# Designing a nanobody against a Paraglaciecola toxin

The target is a toxin, or one domain of it, from Paraglaciecola sp. MB-3u-78: MKYKLHQEAIEDLKEIGRYTLKHHGKNQRNIYLQGINKHFESLADMPLMGRPRNEIKEGYYSSEYKKHVIFYLIQENFIEVLGVLHETMLPERHL

The starting binder is this nanobody, numbered sequentially along its chain: QVQLVESGGGLVQAGGSLRLSCAASGSIFSIFFEGWYRQAPGKQRELVATIYGDGITDYADSVKGRFTISRDNAKNTVYLQMNSLKPEDTAVYYCRHRLFSGSGLGYYWGQGTQVTVSS

Structure prediction before any mutation:
């Protein structure tokens, strides 16, 4: 199974890259973003390894990578990545 | 439906101050971060300041020490206090929020407010 990035998830990755570059340098930014991309590949191979998040919206899933949480949908032949957000920003369990 | 409305822009002399407001309304479940962007004529839109859900703030180097972002959770309003304004700060200022709403996860933008700093 493949993965696709929603435009808003691309914007999230740009924000992560900007923050990481500013605070940790170019090398760490590249390593961290590459790690996130490899995690997307793992989710595409095993879409149900994530946690269902239907309390937020029907069909949403989430999965953690280090300090970030990836939100995604499982489609017929691919996963669609909706966003990549820092763990400290997570909504409350029941909103 | 989530709406963001900026206010507080205008014309000000160099060295002066302005306070921008961004009021959010609608079915908002949680906010991941809120920020201010600006776009000067002929330039790309750039990040000015961000405030995260945990209260941590971050600023562009060009405004650090002069601008302060803050939030009033009771009013769902984010502020940008702009001090020691320079002509280079002239731009349309936009607020942007990353949040969960009744429509799911999204980015939301305001329509912008003009800030003009005369010398």

All structures and effects on binding described here are computed predictions, not laboratory measurements.

## 1. What does the mutation F32->L do in the binder's CDR1?

Predicted binding is essentially unchanged, and the starting design remains the current lead. Leucine rests against target L85 and M89 just as phenylalanine does, though contacts elsewhere with target R18, K22 and Y60 slip away. This greasy patch seems to accept either hydrophobic side chain.

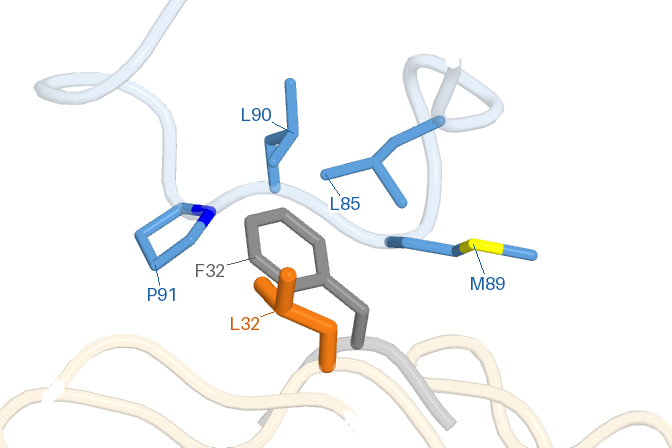
F32->L beside target L85 and M89, with the old side chain gray, the new one orange and target residues blue. In every panel, a dashed line is a polar contact in that particular model; the text counts only contacts that most of the models share.

## 2. How does CDR1 respond to F29->S with F33->Y?

The pair leaves predicted binding about level and is not kept. Serine gives up the phenylalanine's contact with target L95. Position 33, which only grazed target L85, gains a hydroxyl that hydrogen bonds to target D12, while binder Y107 loses its bonds to target E8 and D12. Gains and losses may simply cancel.

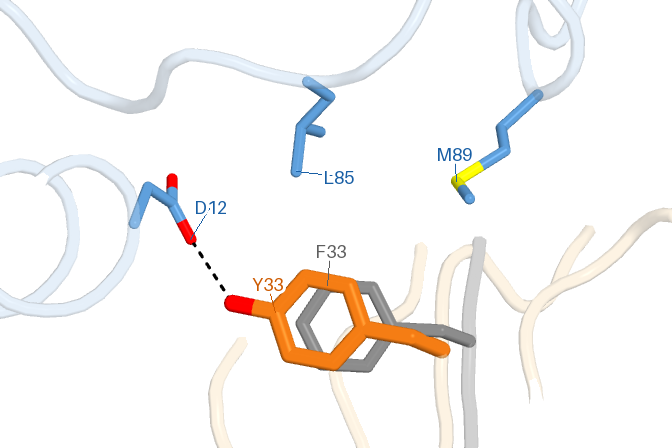
F33->Y with target D12, L85 and M89.

## 3. What comes of Y52->R in CDR2 with F100->L in CDR3?

Predicted binding is improved, making this the current lead. Tyrosine 52 hydrogen bonded to target E15; the longer arginine instead lies against target H86 and bonds to it. Leucine 100 retains target I56 but lets go of Y60 and F71. Arginine's reach or leucine's smaller bulk could be helping, and this trial cannot separate them.

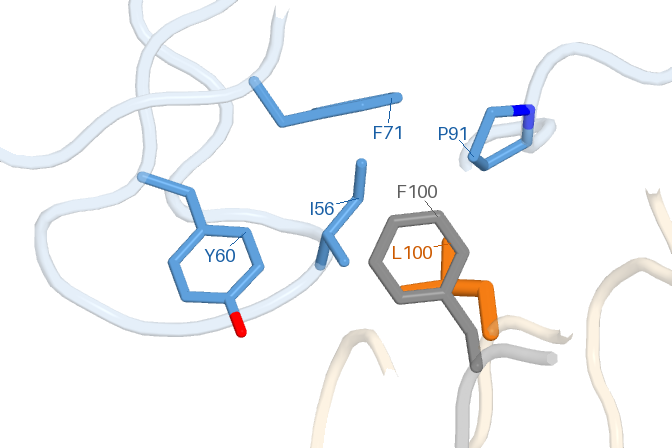
F100->L with target I56, Y60 and F71.

## 4. What happens with R98->A in CDR3?

The variant is expected to be a much weaker binder and is dropped. Arginine forms salt bridges with target E8 and D12, hydrogen bonds to the backbone of target L82 and leans on L85. Alanine can offer neither that charge nor that reach, and the variant has no reliable placement on the target. R98 looks like an anchor.

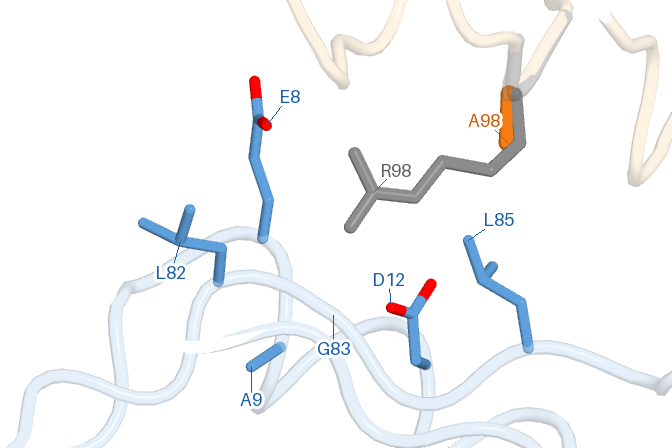
R98->A laid onto the earlier design's pose, with target E8, D12, L82 and L85.

## 5. How do L100->P and S103->M fare in CDR3?

Predicted binding is sharply reduced, so the current lead stays. Binder L100 touched target I56, and the backbone of binder S103 bonded to target K57. With the complex now uncertain, no new contacts can be trusted. Proline may distort the loop by restricting its backbone, but the bulkier methionine could also be responsible.

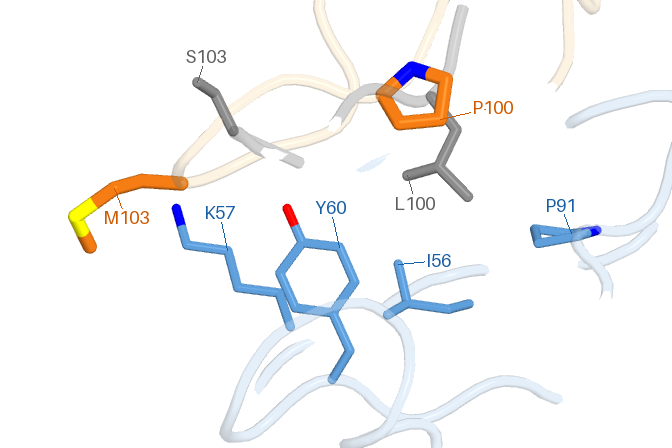
L100->P and S103->M laid onto the earlier design's pose, with target I56, K57 and Y60.

## 6. And L100->A with G104->Y, in the same loop?

This is expected to be a far weaker binder and is set aside. Alanine scarcely reaches target I56, and tyrosine, for all its size, only skims target Y60, much as glycine did. Salt bridges from binder D58 to target K22 and binder R98 to target E8 also break. Lost hydrophobic contact and lost glycine flexibility are both plausible causes.

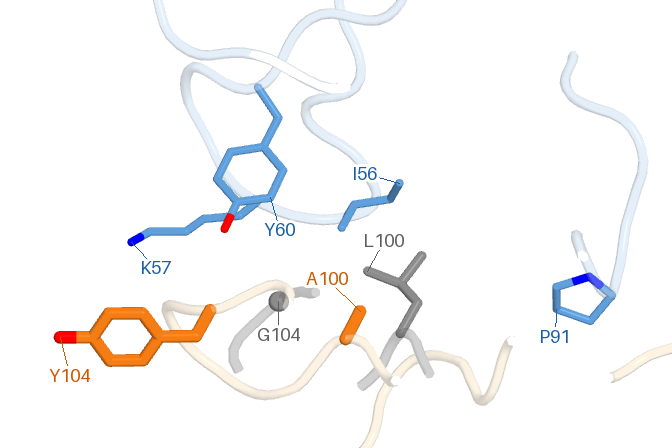
L100->A and G104->Y with target I56, K57 and Y60.

## 7. What does F33->R bring to CDR1?

Predicted binding is improved, and the mutation joins the current lead. Phenylalanine lay against target E15 with no way to answer its charge. Arginine keeps that contact and forms salt bridges with target D12 and E15, which probably explains the gain: these acids sit a turn apart on a helix, within reach of one long cation.

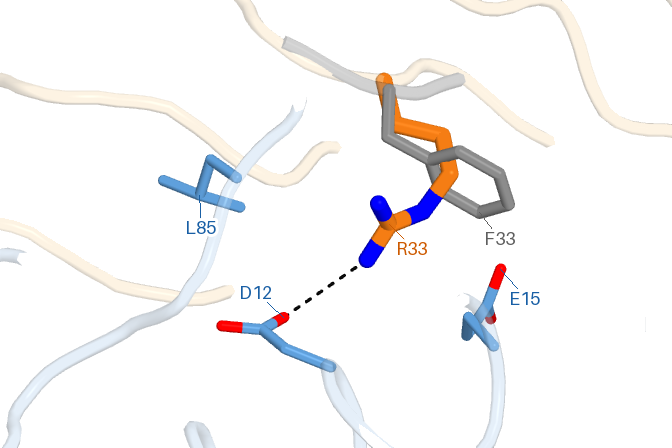
F33->R with target D12 and E15.

## 8. Where do F29->T in CDR1 and Y107->P in CDR3 take the design?

They give a weaker predicted binder and are discarded. Position 29, lately resting on target I56, now just brushes target R93. Proline keeps the tyrosine's contact with target E8 but not E11. Binder R96 switches its salt bridge from E11 to E8, and binder R98 loses its own to E8. Either smaller side chain may leave too much surface uncovered.

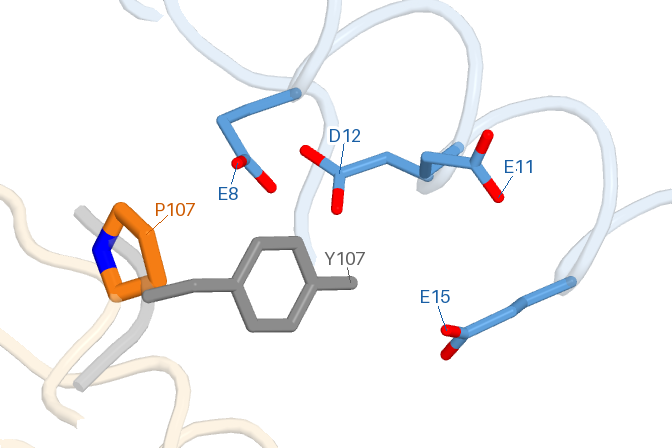
Y107->P with target E8, E11 and D12.

## 9. What if L100->F restores the original CDR3 residue?

Predicted binding is reduced, and leucine stays. Leucine by now touches target I56 and F71; phenylalanine touches these and adds Y60, while binder F29 loses target I56. The contacts do not clearly explain the decline, though the ring might crowd its neighbours. Touching more residues need not mean a better fit.

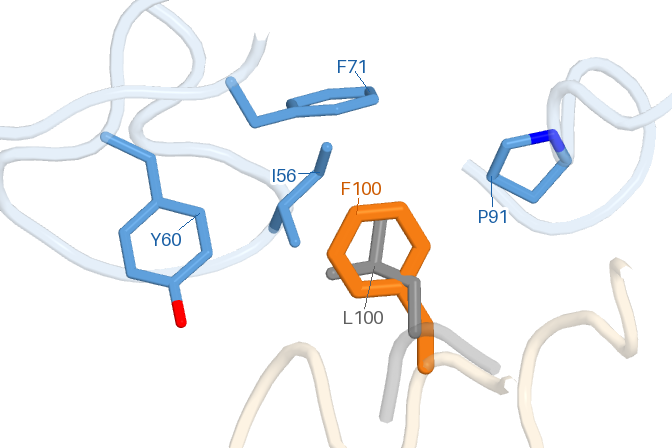
L100->F with target I56, Y60 and F71.

## 10. What follows from F29->I in CDR1 with Y107->L in CDR3?

The result is expected to be a stronger binder and becomes the current lead. Isoleucine leaves target I56 and sits loosely by target R93 and H94. Leucine covers target E8 and E11 as tyrosine did, presumably along their nonpolar stems. The whole nanobody shifts: binder F32 trades target F71 for L90, binder R52 reaches target T88 and M89, and binder R98 loses its E8 salt bridge and L85 contact. The benefit may lie in this reseating.

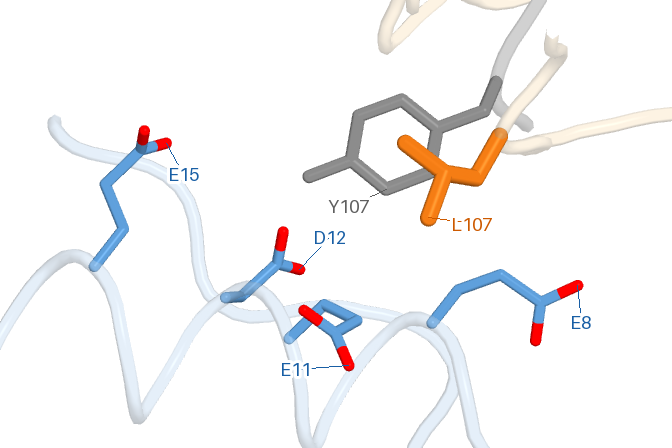
Y107->L with target E8, E11 and D12.

## 11. What is the effect of G53->S in CDR2?

Predicted binding is improved, and serine is carried forward. Glycine hardly met target M89, whereas serine hydrogen bonds to its backbone. Binder D58 also gains a salt bridge to target R18, and the backbone of binder Y59 bonds to the same arginine. A small hydroxyl seems to suit this spot and may steady the rest of CDR2.

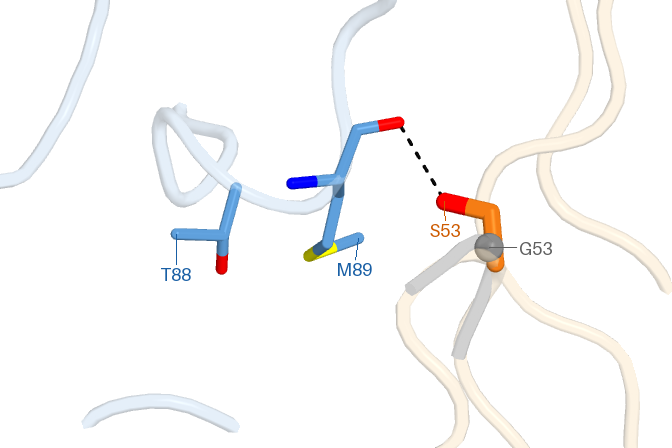
G53->S with target T88 and M89.

## 12. What about S30->Y in CDR1 with Y59->P in CDR2?

Predicted binding is about the same, and the current lead holds. Serine's hydrogen bonds to target R93 and H94 give way to a tyrosine that bonds to the backbone of target M89 and rests on P91. Proline keeps position 59's backbone bond to target K22 but loses the one to R18. This looks like a roughly even exchange.

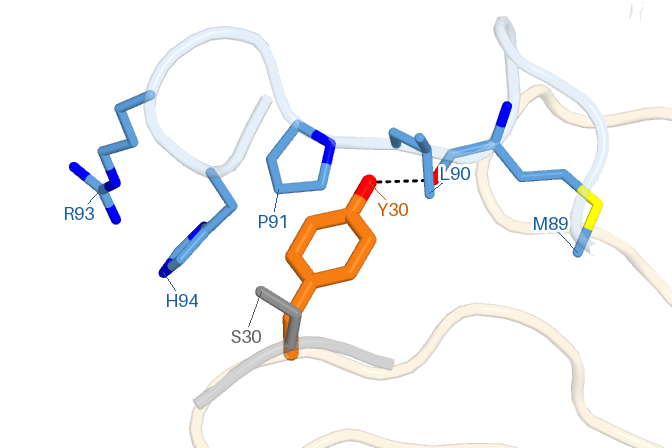
S30->Y with target M89, P91, R93 and H94.

## 13. How does the binder take R52->L in CDR2 with G102->E in CDR3?

Predicted binding is greatly reduced, and neither is kept. Leucine still meets target M89 but loses the arginine's contact with H86 and hydrogen bond to T88. Glutamate finds no lasting partner, where the glycine backbone bonded to target K57. CDR1 also lets go of target R93 and H94. Each mutation removes a polar attachment, so either could be costly.

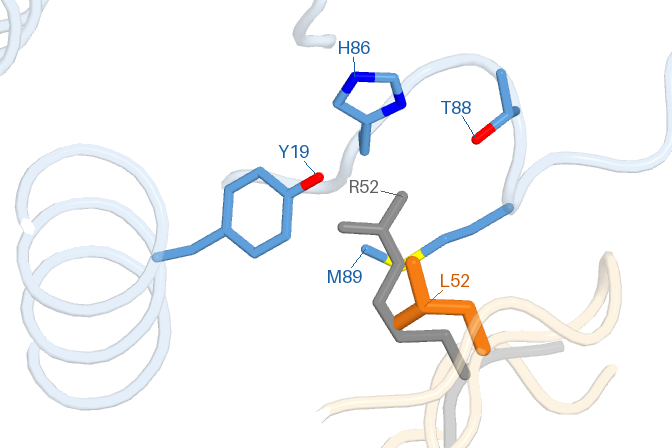
R52->L with target H86, T88 and M89.

## 14. What does D54->G do in CDR2?

It yields a much weaker predicted binder and is rejected. Aspartate sits against target T88 and hydrogen bonds to it; glycine holds nothing steadily. Binder S53 picks up the T88 backbone, but binder S30 and F32 lose their hold on target R93 and H94. The aspartate may help position both loops.

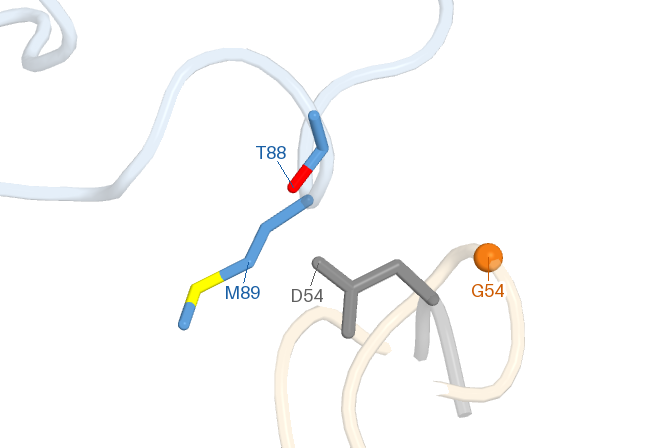
D54->G with target T88 and M89.

## 15. What results from R33->V in CDR1 with I56->T in CDR2?

Predicted binding is reduced, leaving the current lead in place. Valine keeps the arginine's contact with target M89, but forfeits the salt bridge to D12 and the contact with E15. Threonine slips off target Y19, where the binder's isoleucine lay, and CDR1 again releases target R93 and H94. Losing the charge probably matters, given trial 7, though the lost hydrophobic contact may contribute.

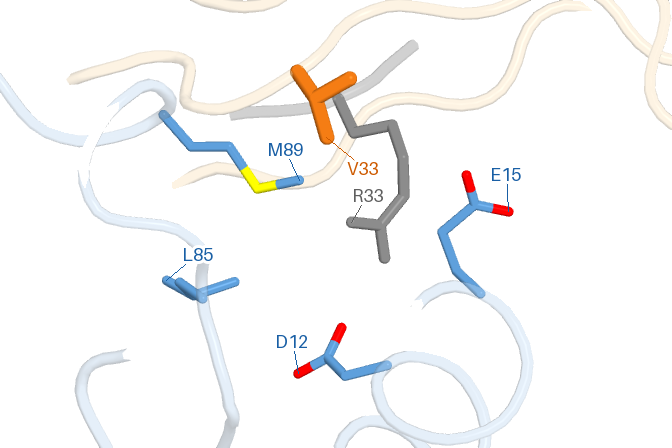
R33->V with target D12, E15 and M89.

## 16. How does R52->L fare alongside D58->E in CDR2?

The pair is expected to make a far weaker binder and is not adopted. Leucine again retains only target M89. Aspartate 58, although close to the like-charged target E15, forms salt bridges with target R18 and K22; the longer glutamate merely skims R18. The right charge apparently needs the right length too. Both variants carrying R52->L do poorly, but neither tests it alone.

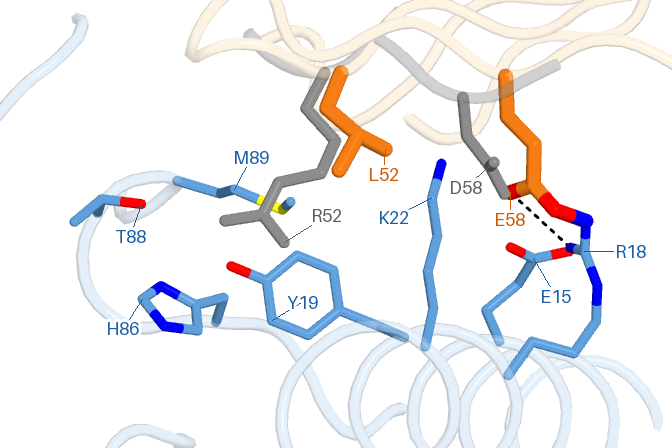
D58->E and R52->L with target R18, K22, H86, T88 and M89.

## 17. What happens with D54->L in CDR2?

Predicted binding is heavily reduced, so aspartate remains. Leucine is similar in shape and still touches target T88, but cannot hydrogen bond to it, and CDR1 loses target R93 and H94 once more. Taken with the glycine result, this suggests the position needs its polar group as well as its bulk.

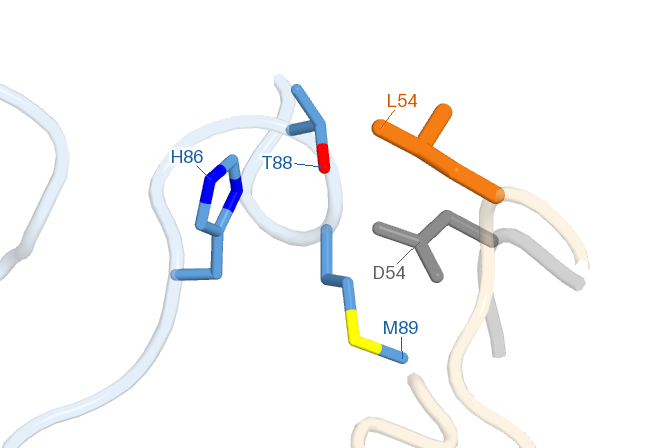
D54->L with target H86, T88 and M89.

## 18. What comes of S53->Y in CDR2 with L105->I in CDR3?

This variant is predicted to be a much weaker binder and is left behind. Tyrosine replaces serine's bond to the target M89 backbone with one to T88, and lies across both residues. Isoleucine keeps position 105's backbone bond to target Y60 and its contact with F71, but trades L82 for the side chains of Y60 and L85. Binder R52 loses target H86, and binder Y59 its bond to R18. The plentiful new contacts do not explain the drop; the large ring may displace CDR2.

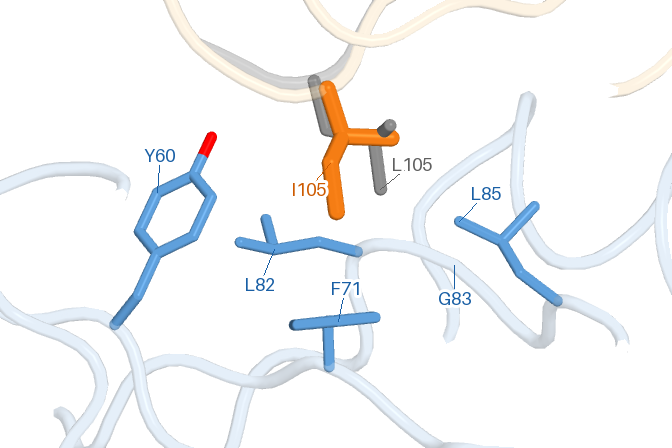
L105->I with target Y60, F71, L82 and L85.

## 19. What does I29->F do in CDR1?

Predicted binding is essentially unchanged, and isoleucine stays. It only grazes target R93 and H94, while the restored phenylalanine bonds to R93 through its backbone. The side chain seems to matter little here, which hints that Y107->L supplied the gain in trial 10.

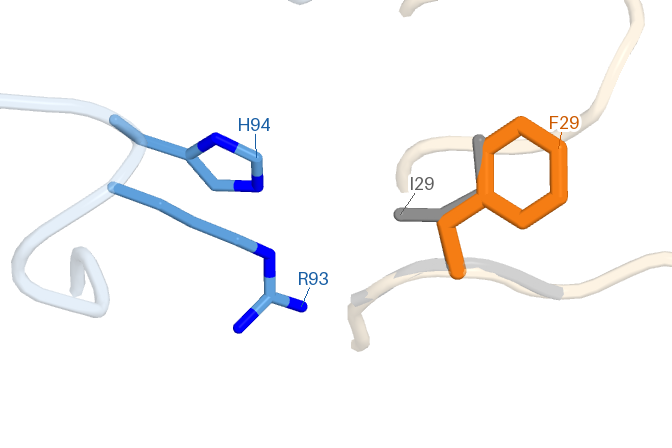
I29->F with target R93 and H94.

## What does this target want from a binder?

The best design is the one from trial 11. It carries F29->I, F33->R, Y52->R, G53->S, F100->L and Y107->L, has a confidently modelled interface, and is expected to be a much stronger binder than the start.

Its sequence is: QVQLVESGGGLVQAGGSLRLSCAASGSIISIFREGWYRQAPGKQRELVATIRSDGITDYADSVKGRFTISRDNAKNTVYLQMNSLKPEDTAVYYCRHRLLSGSGLGLYWGQGTQVTVSS

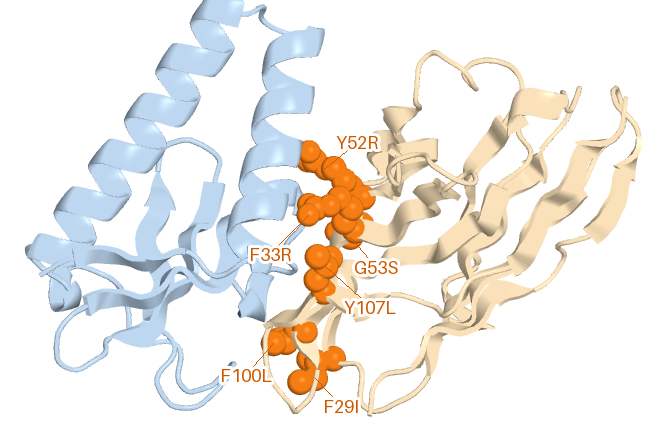
The final complex, with the target pale blue, the binder pale orange and side chains that differ from the start as orange spheres.

The predictions favor long, positive side chains facing the target's acidic helix: binder R98 and R33 pair with target D12, and binder R96 with target E11. Further along that helix the charge reverses, and the binder's short D58 meets target R18 and K22.

Around target H86, T88 and M89, they favor a polar CDR2, with a long arginine at 52, a small serine at 53 and a hydrogen-bonding aspartate at 54. The evidence is firmest for 53 and 54, which were changed alone.

Hydrophobic contacts complete the interface. Binder F32 covers target L85, M89 and L90, binder L100 meets target I56, binder L105 meets target F71 and L82, and binder L107 lies along target E8 and E11. Leucine is preferred to phenylalanine at 100, while 32 accepts either and 29 takes isoleucine or phenylalanine.

Above all, the predictions argue against removing binder R98 or the polar group of D54. With less certainty, since these changes came in pairs, they also discourage hydrophobic replacements for R33 and R52, a large ring at 53, a longer acid at 58, prolines in CDR3 and replacing that loop's glycines at 102 and 104.